# Reshaping a minibinder against an MmcQ-like protein

The target is an MmcQ-like protein: MCLHQIAVQTTLTLSETSCSQPFGEGCDVYKVLDKVFMLQFHLQGKAAINLKVEPEHGDMLRDIYPYIRAGWHMNKRHWITVFEDDGLDKSLVQDLVINSYELVVSKLPKVKRQRLELLQQIK

Starting minibinder: SKRKKRLIRQLRKLMKENKEVLESILKKADYDGLESMGEDAEDLSEEEQEIDELETIANIAGRLKDYGKLNEEQIKFYNEYKSLVDELLQ

This is the structural model for those sequences.
Amino acid sequence: MCLHQIAVQTTLTLSETSCSQPFGEGCDVYKVLDKVFMLQFHLQGKAAINLKVEPEHGDMLRDIYPYIRAGWHMNKRHWITVFEDDGLDKSLVQDLVINSYELVVSKLPKVKRQRLELLQQIK
Amino acid sequence: SKRKKRLIRQLRKLMKENKEVLESILKKADYDGLESMGEDAEDLSEEEQEIDELETIANIAGRLKDYGKLNEEQIKFYNEYKSLVDELLQ
Repeated sequence: MCLHQIAVQTTLTLSETSCSQPFGEGCDVYKVLDKVFMLQFHLQGKAAINLKVEPEHGDMLRDIYPYIRAGWHMNKRHWITVFEDDGLDKSLVQDLVINSYELVVSKLPKVKRQRLELLQQIK
Repeated sequence: SKRKKRLIRQLRKLMKENKEVLESILKKADYDGLESMGEDAEDLSEEEQEIDELETIANIAGRLKDYGKLNEEQIKFYNEYKSLVDELLQ
């Protein structure tokens, strides 16, 4: 499976997600409730996604993986860009998507966060 | 710092002088739906919050520019705005 397929299939396991194209065709913006957690697009002919990260984790990822860079047109401390790559590990992509979703959920108001936790238990 | 405060003041002036152009850019990207791309204000000082907001605008406008969605007047504003934001983030 390619980068976008892995990211979309992972997102389908997560509650209350939605997708829109606020920049027009070619960039899919995914939200949990009203908050962005992933962008999907192409850059220089490669599939790419932007994901939210803890800054220290982002530093480590960029040091380790040549296909992970600072977030393209995003805050460089809190966002990374993951590019399609022949060495891409499916489980790494799944973990990063889930981590981005969970980071965004952790900042939601308590009522919304508790609702999402309940909905995830039913899934 | 004095340097950051001066740059923020320059950015505020640029935004005021180009209010209609800026608003037209933000309307193209459904800005209300994208505000959440910035940092959560809970952990930020007032100055850090303003810097984050200024950066978020630059990111939205920059993506629109790279997707070919900005006209010449909007690109001219973005280039000047982006230059100041880049200096501010240094």

All structures, and all gains, losses and ties in binding, were computed rather than measured.

## Helices 2 and 3

One would expect the first variant, M37L+R63T+L64M+D66V, to bind far more weakly than the starting design. On the binder's helix 3, Arg63 had lain against target Phe23, Cys27, Trp72 and His73, whereas the short threonine reached only Phe23. Binder Val66 could not keep aspartate's hydrogen bond to target His73, while the other swapped positions retained their partners. The losses at 63 and 66 seemed the likeliest causes, though neither was isolated.

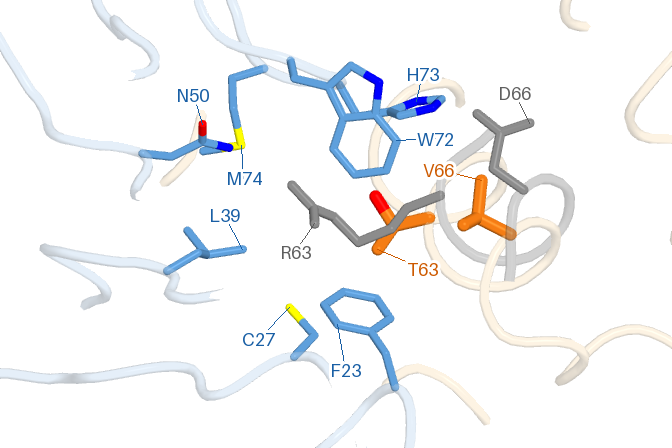
R63T+D66V near target Phe23, Cys27, Trp72 and His73, with old side chains in gray, new ones in orange and target residues in blue. These views use one predicted model apiece and draw its polar contacts as dashes; the description keeps to bonds found in a majority of the models.

Carrying G33S+D40N+R63F+K69Q, the binder was predicted to bind better than the starting design, and it became the best design so far. Binder Phe63 kept arginine's neighbors and added target Leu39 and Met74, despite giving up a hydrogen bond to the backbone of target Trp72. A nonpolar ring plausibly suited these largely hydrophobic surroundings. Binder Gln69 also settled against target Phe23, while positions 33 and 40 kept their partners. The credit belonged to the set.

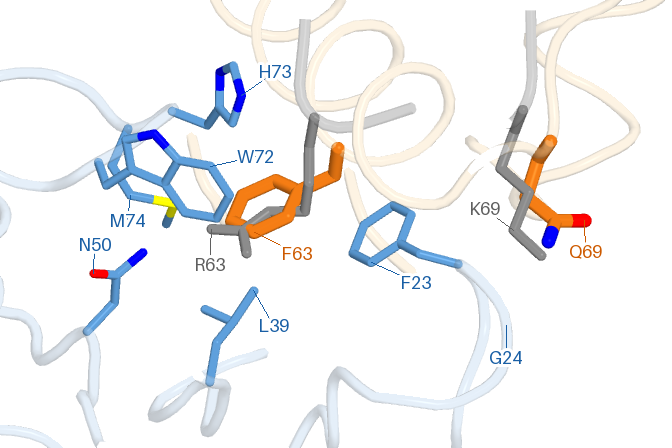
R63F+K69Q beside target Phe23, Leu39, Trp72, His73 and Met74.

## Behind the contact surface

For D32E+E53R+E80K, predicted binding was higher again, and all three swaps were carried forward. These binder positions, on helices 2, 3 and 4 respectively, made no lasting contact with the target before or after. The binder became more positively charged, but its contacts did not explain the gain.

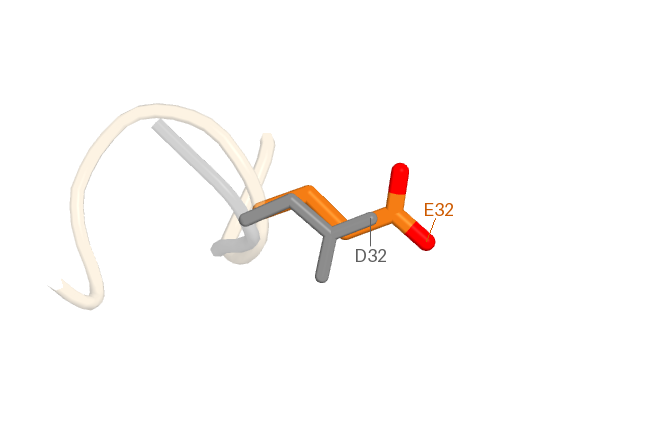
D32E, with no target residue near enough to draw.

Modelled affinity decreased following L84I, relative to the best design so far. Neither side chain at this helix 4 position engaged the target, although binder Gln69 lost its contact with target Phe23. Isoleucine branches close to the backbone and suits helices less well than leucine, so it may have disturbed the binder's own packing.

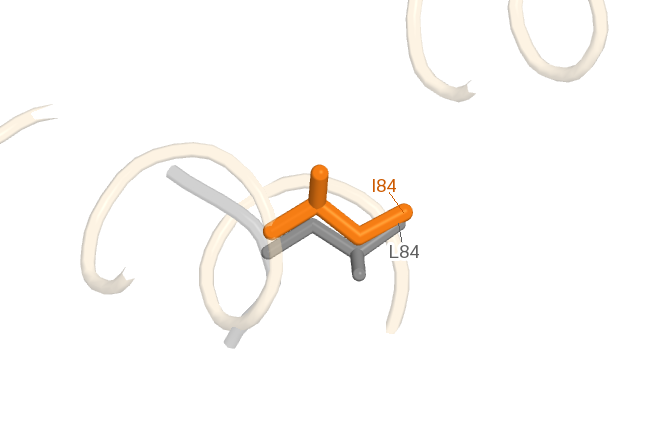
L84I, with no target residue in drawing range.

## Helix 2 and the loop that follows

With E39K+G62N+Y78E in place, the binder was expected to bind worse than the best design so far. Reversing the charge at loop position 39 removed a salt bridge to target Lys35, though the new lysine rested against target Asn75 and His78. Binder Asn62 touched target His73 but lacked glycine's backbone hydrogen bond to it, and position 78 lost a glancing contact there. Either missing polar interaction could have mattered.

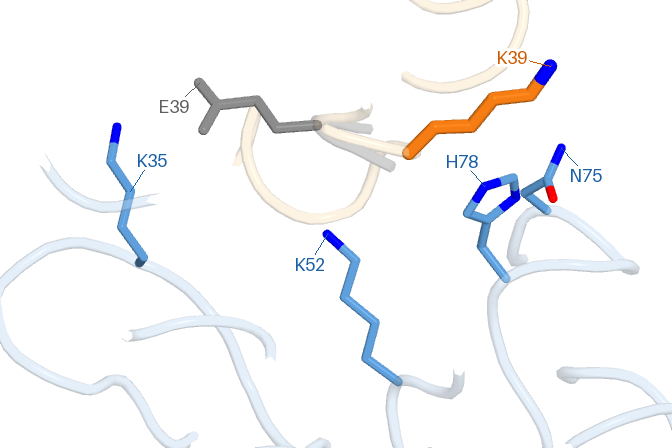
E39K among target Lys35, Lys52, Asn75 and His78.

In the S36D+A41V+E42Q variant, predicted recognition of the target was poorer than in the best design so far. Binder Asp36 preserved serine's contact with target Lys35 and its hydrogen bond to the backbone of target Val36. Loop positions 41 and 42 lost only faint contacts with target His78 and Lys107, respectively. These small differences left the decline unexplained.

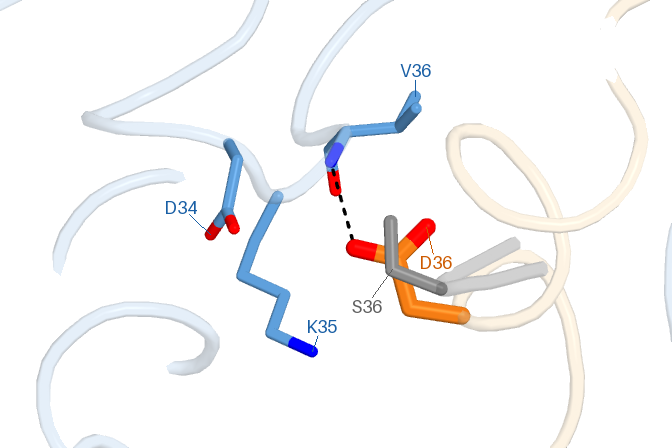
S36D next to target Asp34, Lys35 and Val36.

One would expect the E35K variant to bind more tightly than the best design so far, and it took over that role. Binder position 35, on helix 2, had no persistent target contact with either side chain. Elsewhere, binder Met37 reached target Phe23, and binder Phe63 reached target Phe41. Target Trp72 gained a hydrogen bond from binder Asp66 while losing its packing against that residue and binder Tyr67. The benefit was presumably indirect, perhaps a small change in how the helices sat.

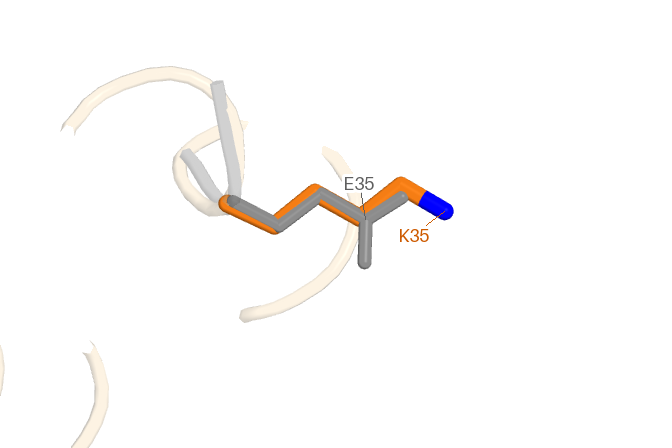
E35K, with no target residue close enough to show.

Carrying K35S+N40G+K80E, the binder was predicted to bind worse than this new best design. Binder Asn40 had touched target His78 and made hydrogen bonds with target Trp79 and Lys107. Glycine kept none of these contacts and may also have loosened the loop. However, the variant also removed the helpful lysine at 35 and undid the earlier swap at 80, so glycine could not take all the blame.

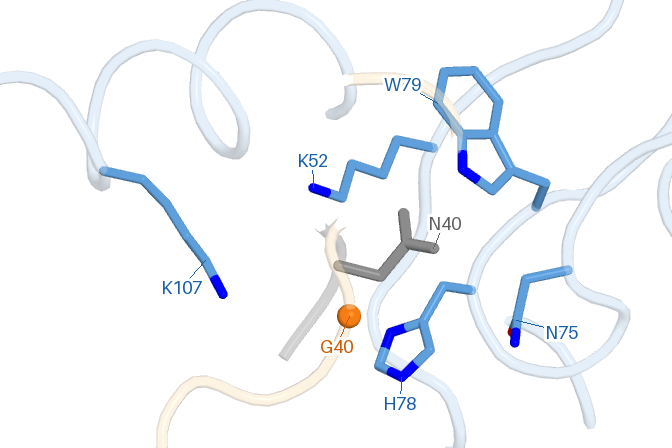
N40G near target His78, Trp79 and Lys107.

## The target's aromatic patch and neighboring strand

For S36E+D66L+Y67T, computed binding was far lower than for the best design so far. Binder Leu66 lay against target Phe41 and Trp72 but could not replace aspartate's hydrogen bonds to target Trp72 and His73. Binder Thr67 gained a hydrogen bond to the backbone of target Phe23 but no longer reached target Cys27. Binder Glu36 exchanged its hydrogen bond with target Val36 for a salt bridge to target Lys35. Together, the new interactions apparently fell well short of the old.

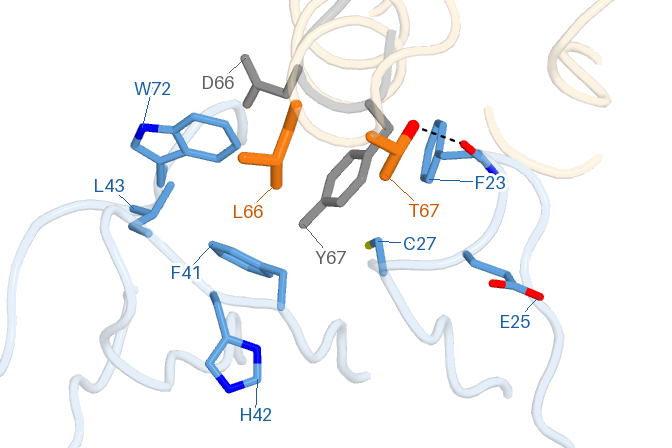
D66L+Y67T facing target Phe23, Cys27, Phe41 and Trp72.

Following M37G+E39P+F63Q, predicted affinity dropped far below that of the best design so far. Glycine at binder position 37 kept the backbone hydrogen bond to target Trp79 but lost methionine's packing against target Phe23, Val36 and Met74. Binder Gln63 lost touch with target Cys27, Leu39, Phe41 and Trp72, and binder Pro39 could not form the salt bridge to target Lys35. Stripping hydrophobic contact from both helices was a likely contributor.

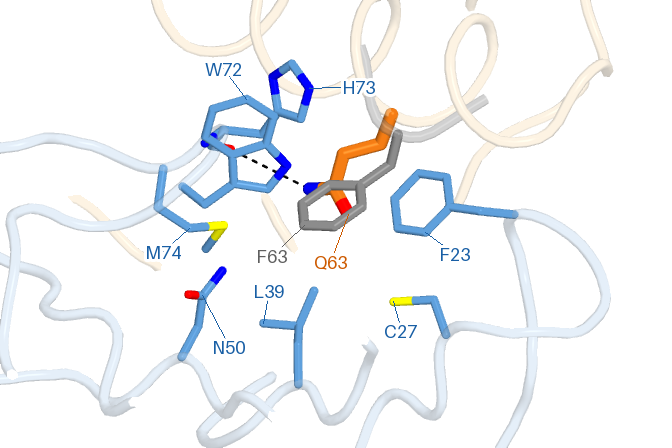
F63Q amid target Phe23, Cys27, Leu39, Trp72 and His73.

With S36N alone in place, the binder was expected to bind worse than the best design so far. Asparagine kept the hydrogen bond to the backbone of target Val36 and even added packing against that strand residue. Nearby, binder Glu39 switched its salt bridge from target Lys35 to Arg77, and binder Asn40 left target His78. The larger side chain may have nudged the loop, which would fit the declines in variants bearing aspartate or glutamate here.

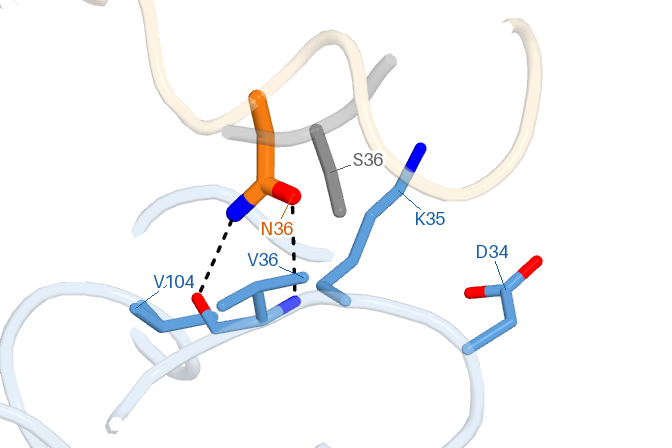
S36N alongside target Asp34, Lys35, Val36 and Val104.

In the M37Y+N59I+F63I variant, modelled recognition was far poorer than in the best design so far. Binder Tyr37 retained methionine's packing partners but lost the backbone hydrogen bond to target Trp79. Binder Ile59 lost target His73, and binder Ile63 fell short of target Cys27, Leu39 and Phe41. Binder Leu34 also came away from target Pro22 and Phe23, suggesting that the new shapes together fitted the surface poorly.

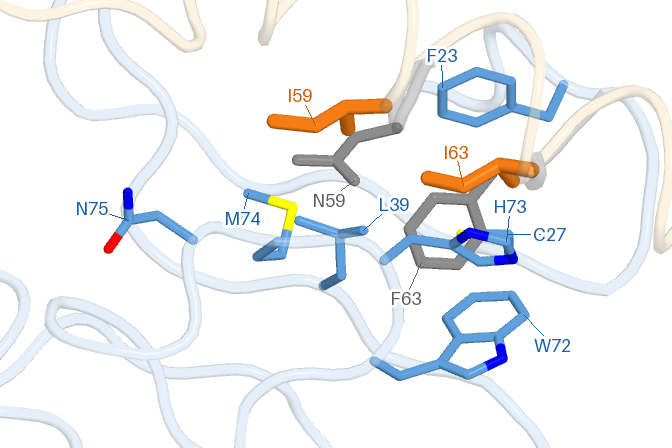
N59I+F63I near target Phe23, Trp72, His73 and Met74.

One would expect the F63L variant to bind about as tightly as the best design so far, which kept its phenylalanine. Leucine touched target Phe23, Trp72 and His73, just as isoleucine had, and likewise missed target Cys27, Leu39 and Phe41. A new salt bridge between binder Glu42 and target Lys107 may have offered some compensation. An aromatic ring at 63 thus appeared dispensable, and shorter reach alone could hardly explain the previous variant's fall.

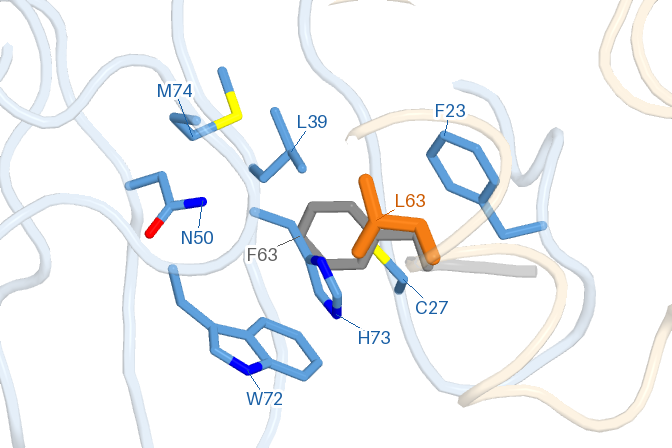
F63L beside target Phe23, Leu39, Trp72 and His73.

## The connecting loop and helix 3

Carrying A41N, the binder was predicted to bind much like the best design so far, and the swap was not kept. Alanine had only grazed target His78 and Lys107, whereas asparagine rested against the lysine. Binder Glu42 gained a salt bridge to target Arg77, but binder Asn40 lost its hydrogen bonds to target Trp79 and Lys107. The loop seemed to trade one set of polar contacts for another.

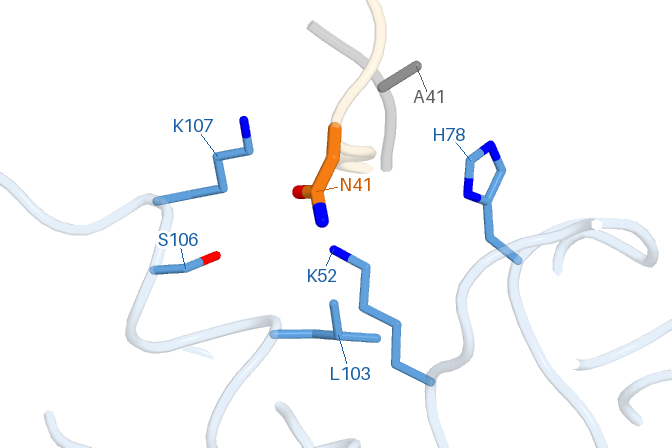
A41N near target His78, Ser106 and Lys107.

For N40D+A41N+E55Q+F63W, computed binding was lower than for the best design so far. Binder Trp63 kept all of phenylalanine's partners and added a hydrogen bond to the backbone of target His73. Binder Asp40 and Asn41, however, had no stable hold on the target, and binder Gln55 lost glutamate's hydrogen bond to target Asn75. These polar losses offered a plausible explanation, leaving tryptophan's own effect unknown.

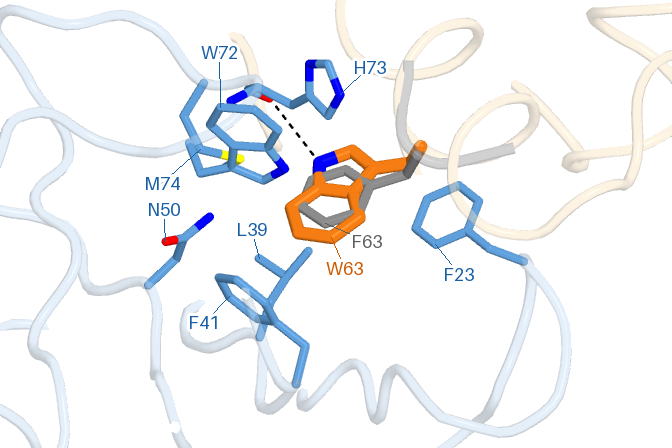
F63W among target Phe23, Leu39, Phe41, Trp72 and His73.

Predicted affinity following Y67F stayed near that of the best design so far, so tyrosine remained. The helix 3 ring still lay against target Phe23, Gly26 and Cys27, and now also met target Phe41 and Trp72. Binder Asp66 exchanged its hydrogen bond with that tryptophan for packing. The tyrosine hydroxyl appeared to add little overall.

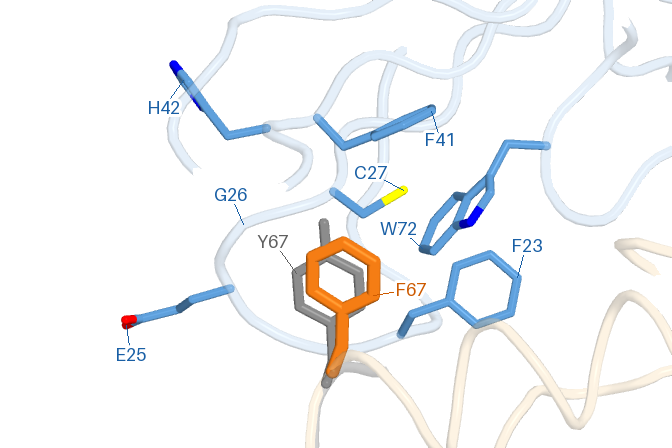
Y67F facing target Phe23, Gly26, Cys27, Phe41 and Trp72.

## What this target wants from a binder

The best design overall was the one reached with E35K, carrying D32E+G33S+E35K+D40N+E53R+R63F+K69Q+E80K. It was predicted to bind far better than the start, with a confidently modelled interface.

Final sequence: SKRKKRLIRQLRKLMKENKEVLESILKKADYESLKSMGENAEDLSEEEQEIDRLETIANIAGFLKDYGQLNEEQIKFYNKYKSLVDELLQ

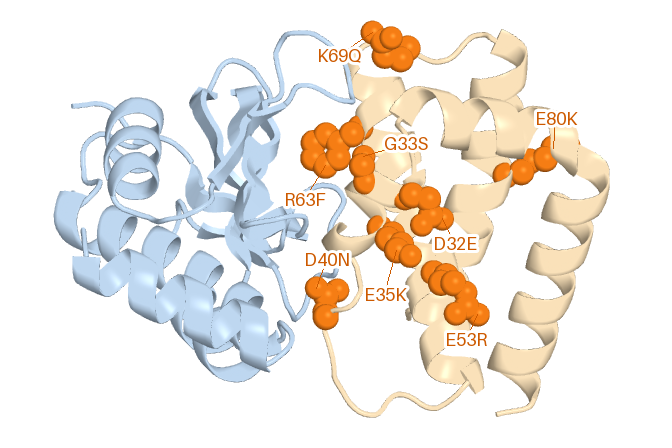
The final complex, with the target in pale blue, the binder in pale orange and side chains that differ from the start as orange spheres.

The predictions favored hydrophobic cover for the patch around target Phe23 and Trp72. At binder position 63, phenylalanine and leucine served about equally, as did tyrosine and phenylalanine at 67. Binder Leu34, Met37 and Leu64 completed the packing around target Phe23.

Around that patch, they favored polar partners: a small serine at binder position 36 for the backbone of target Val36, binder Glu39 for target Lys35, binder Asn40 for target Trp79, binder Glu55 for target Asn75, and binder Gly62 and Asp66 for target His73. Of these, only the serine was tested by a lone swap. Away from direct contact, lysine was preferred over glutamate at binder position 35, and leucine over isoleucine at 84.

The predictions argued against enlarging binder Ser36. They also cautioned against glycine or tyrosine at binder position 37, threonine, glutamine or isoleucine at 63, nonpolar residues at 66 and threonine at 67. Each of those appeared in a variant with a large predicted loss, though always alongside other swaps.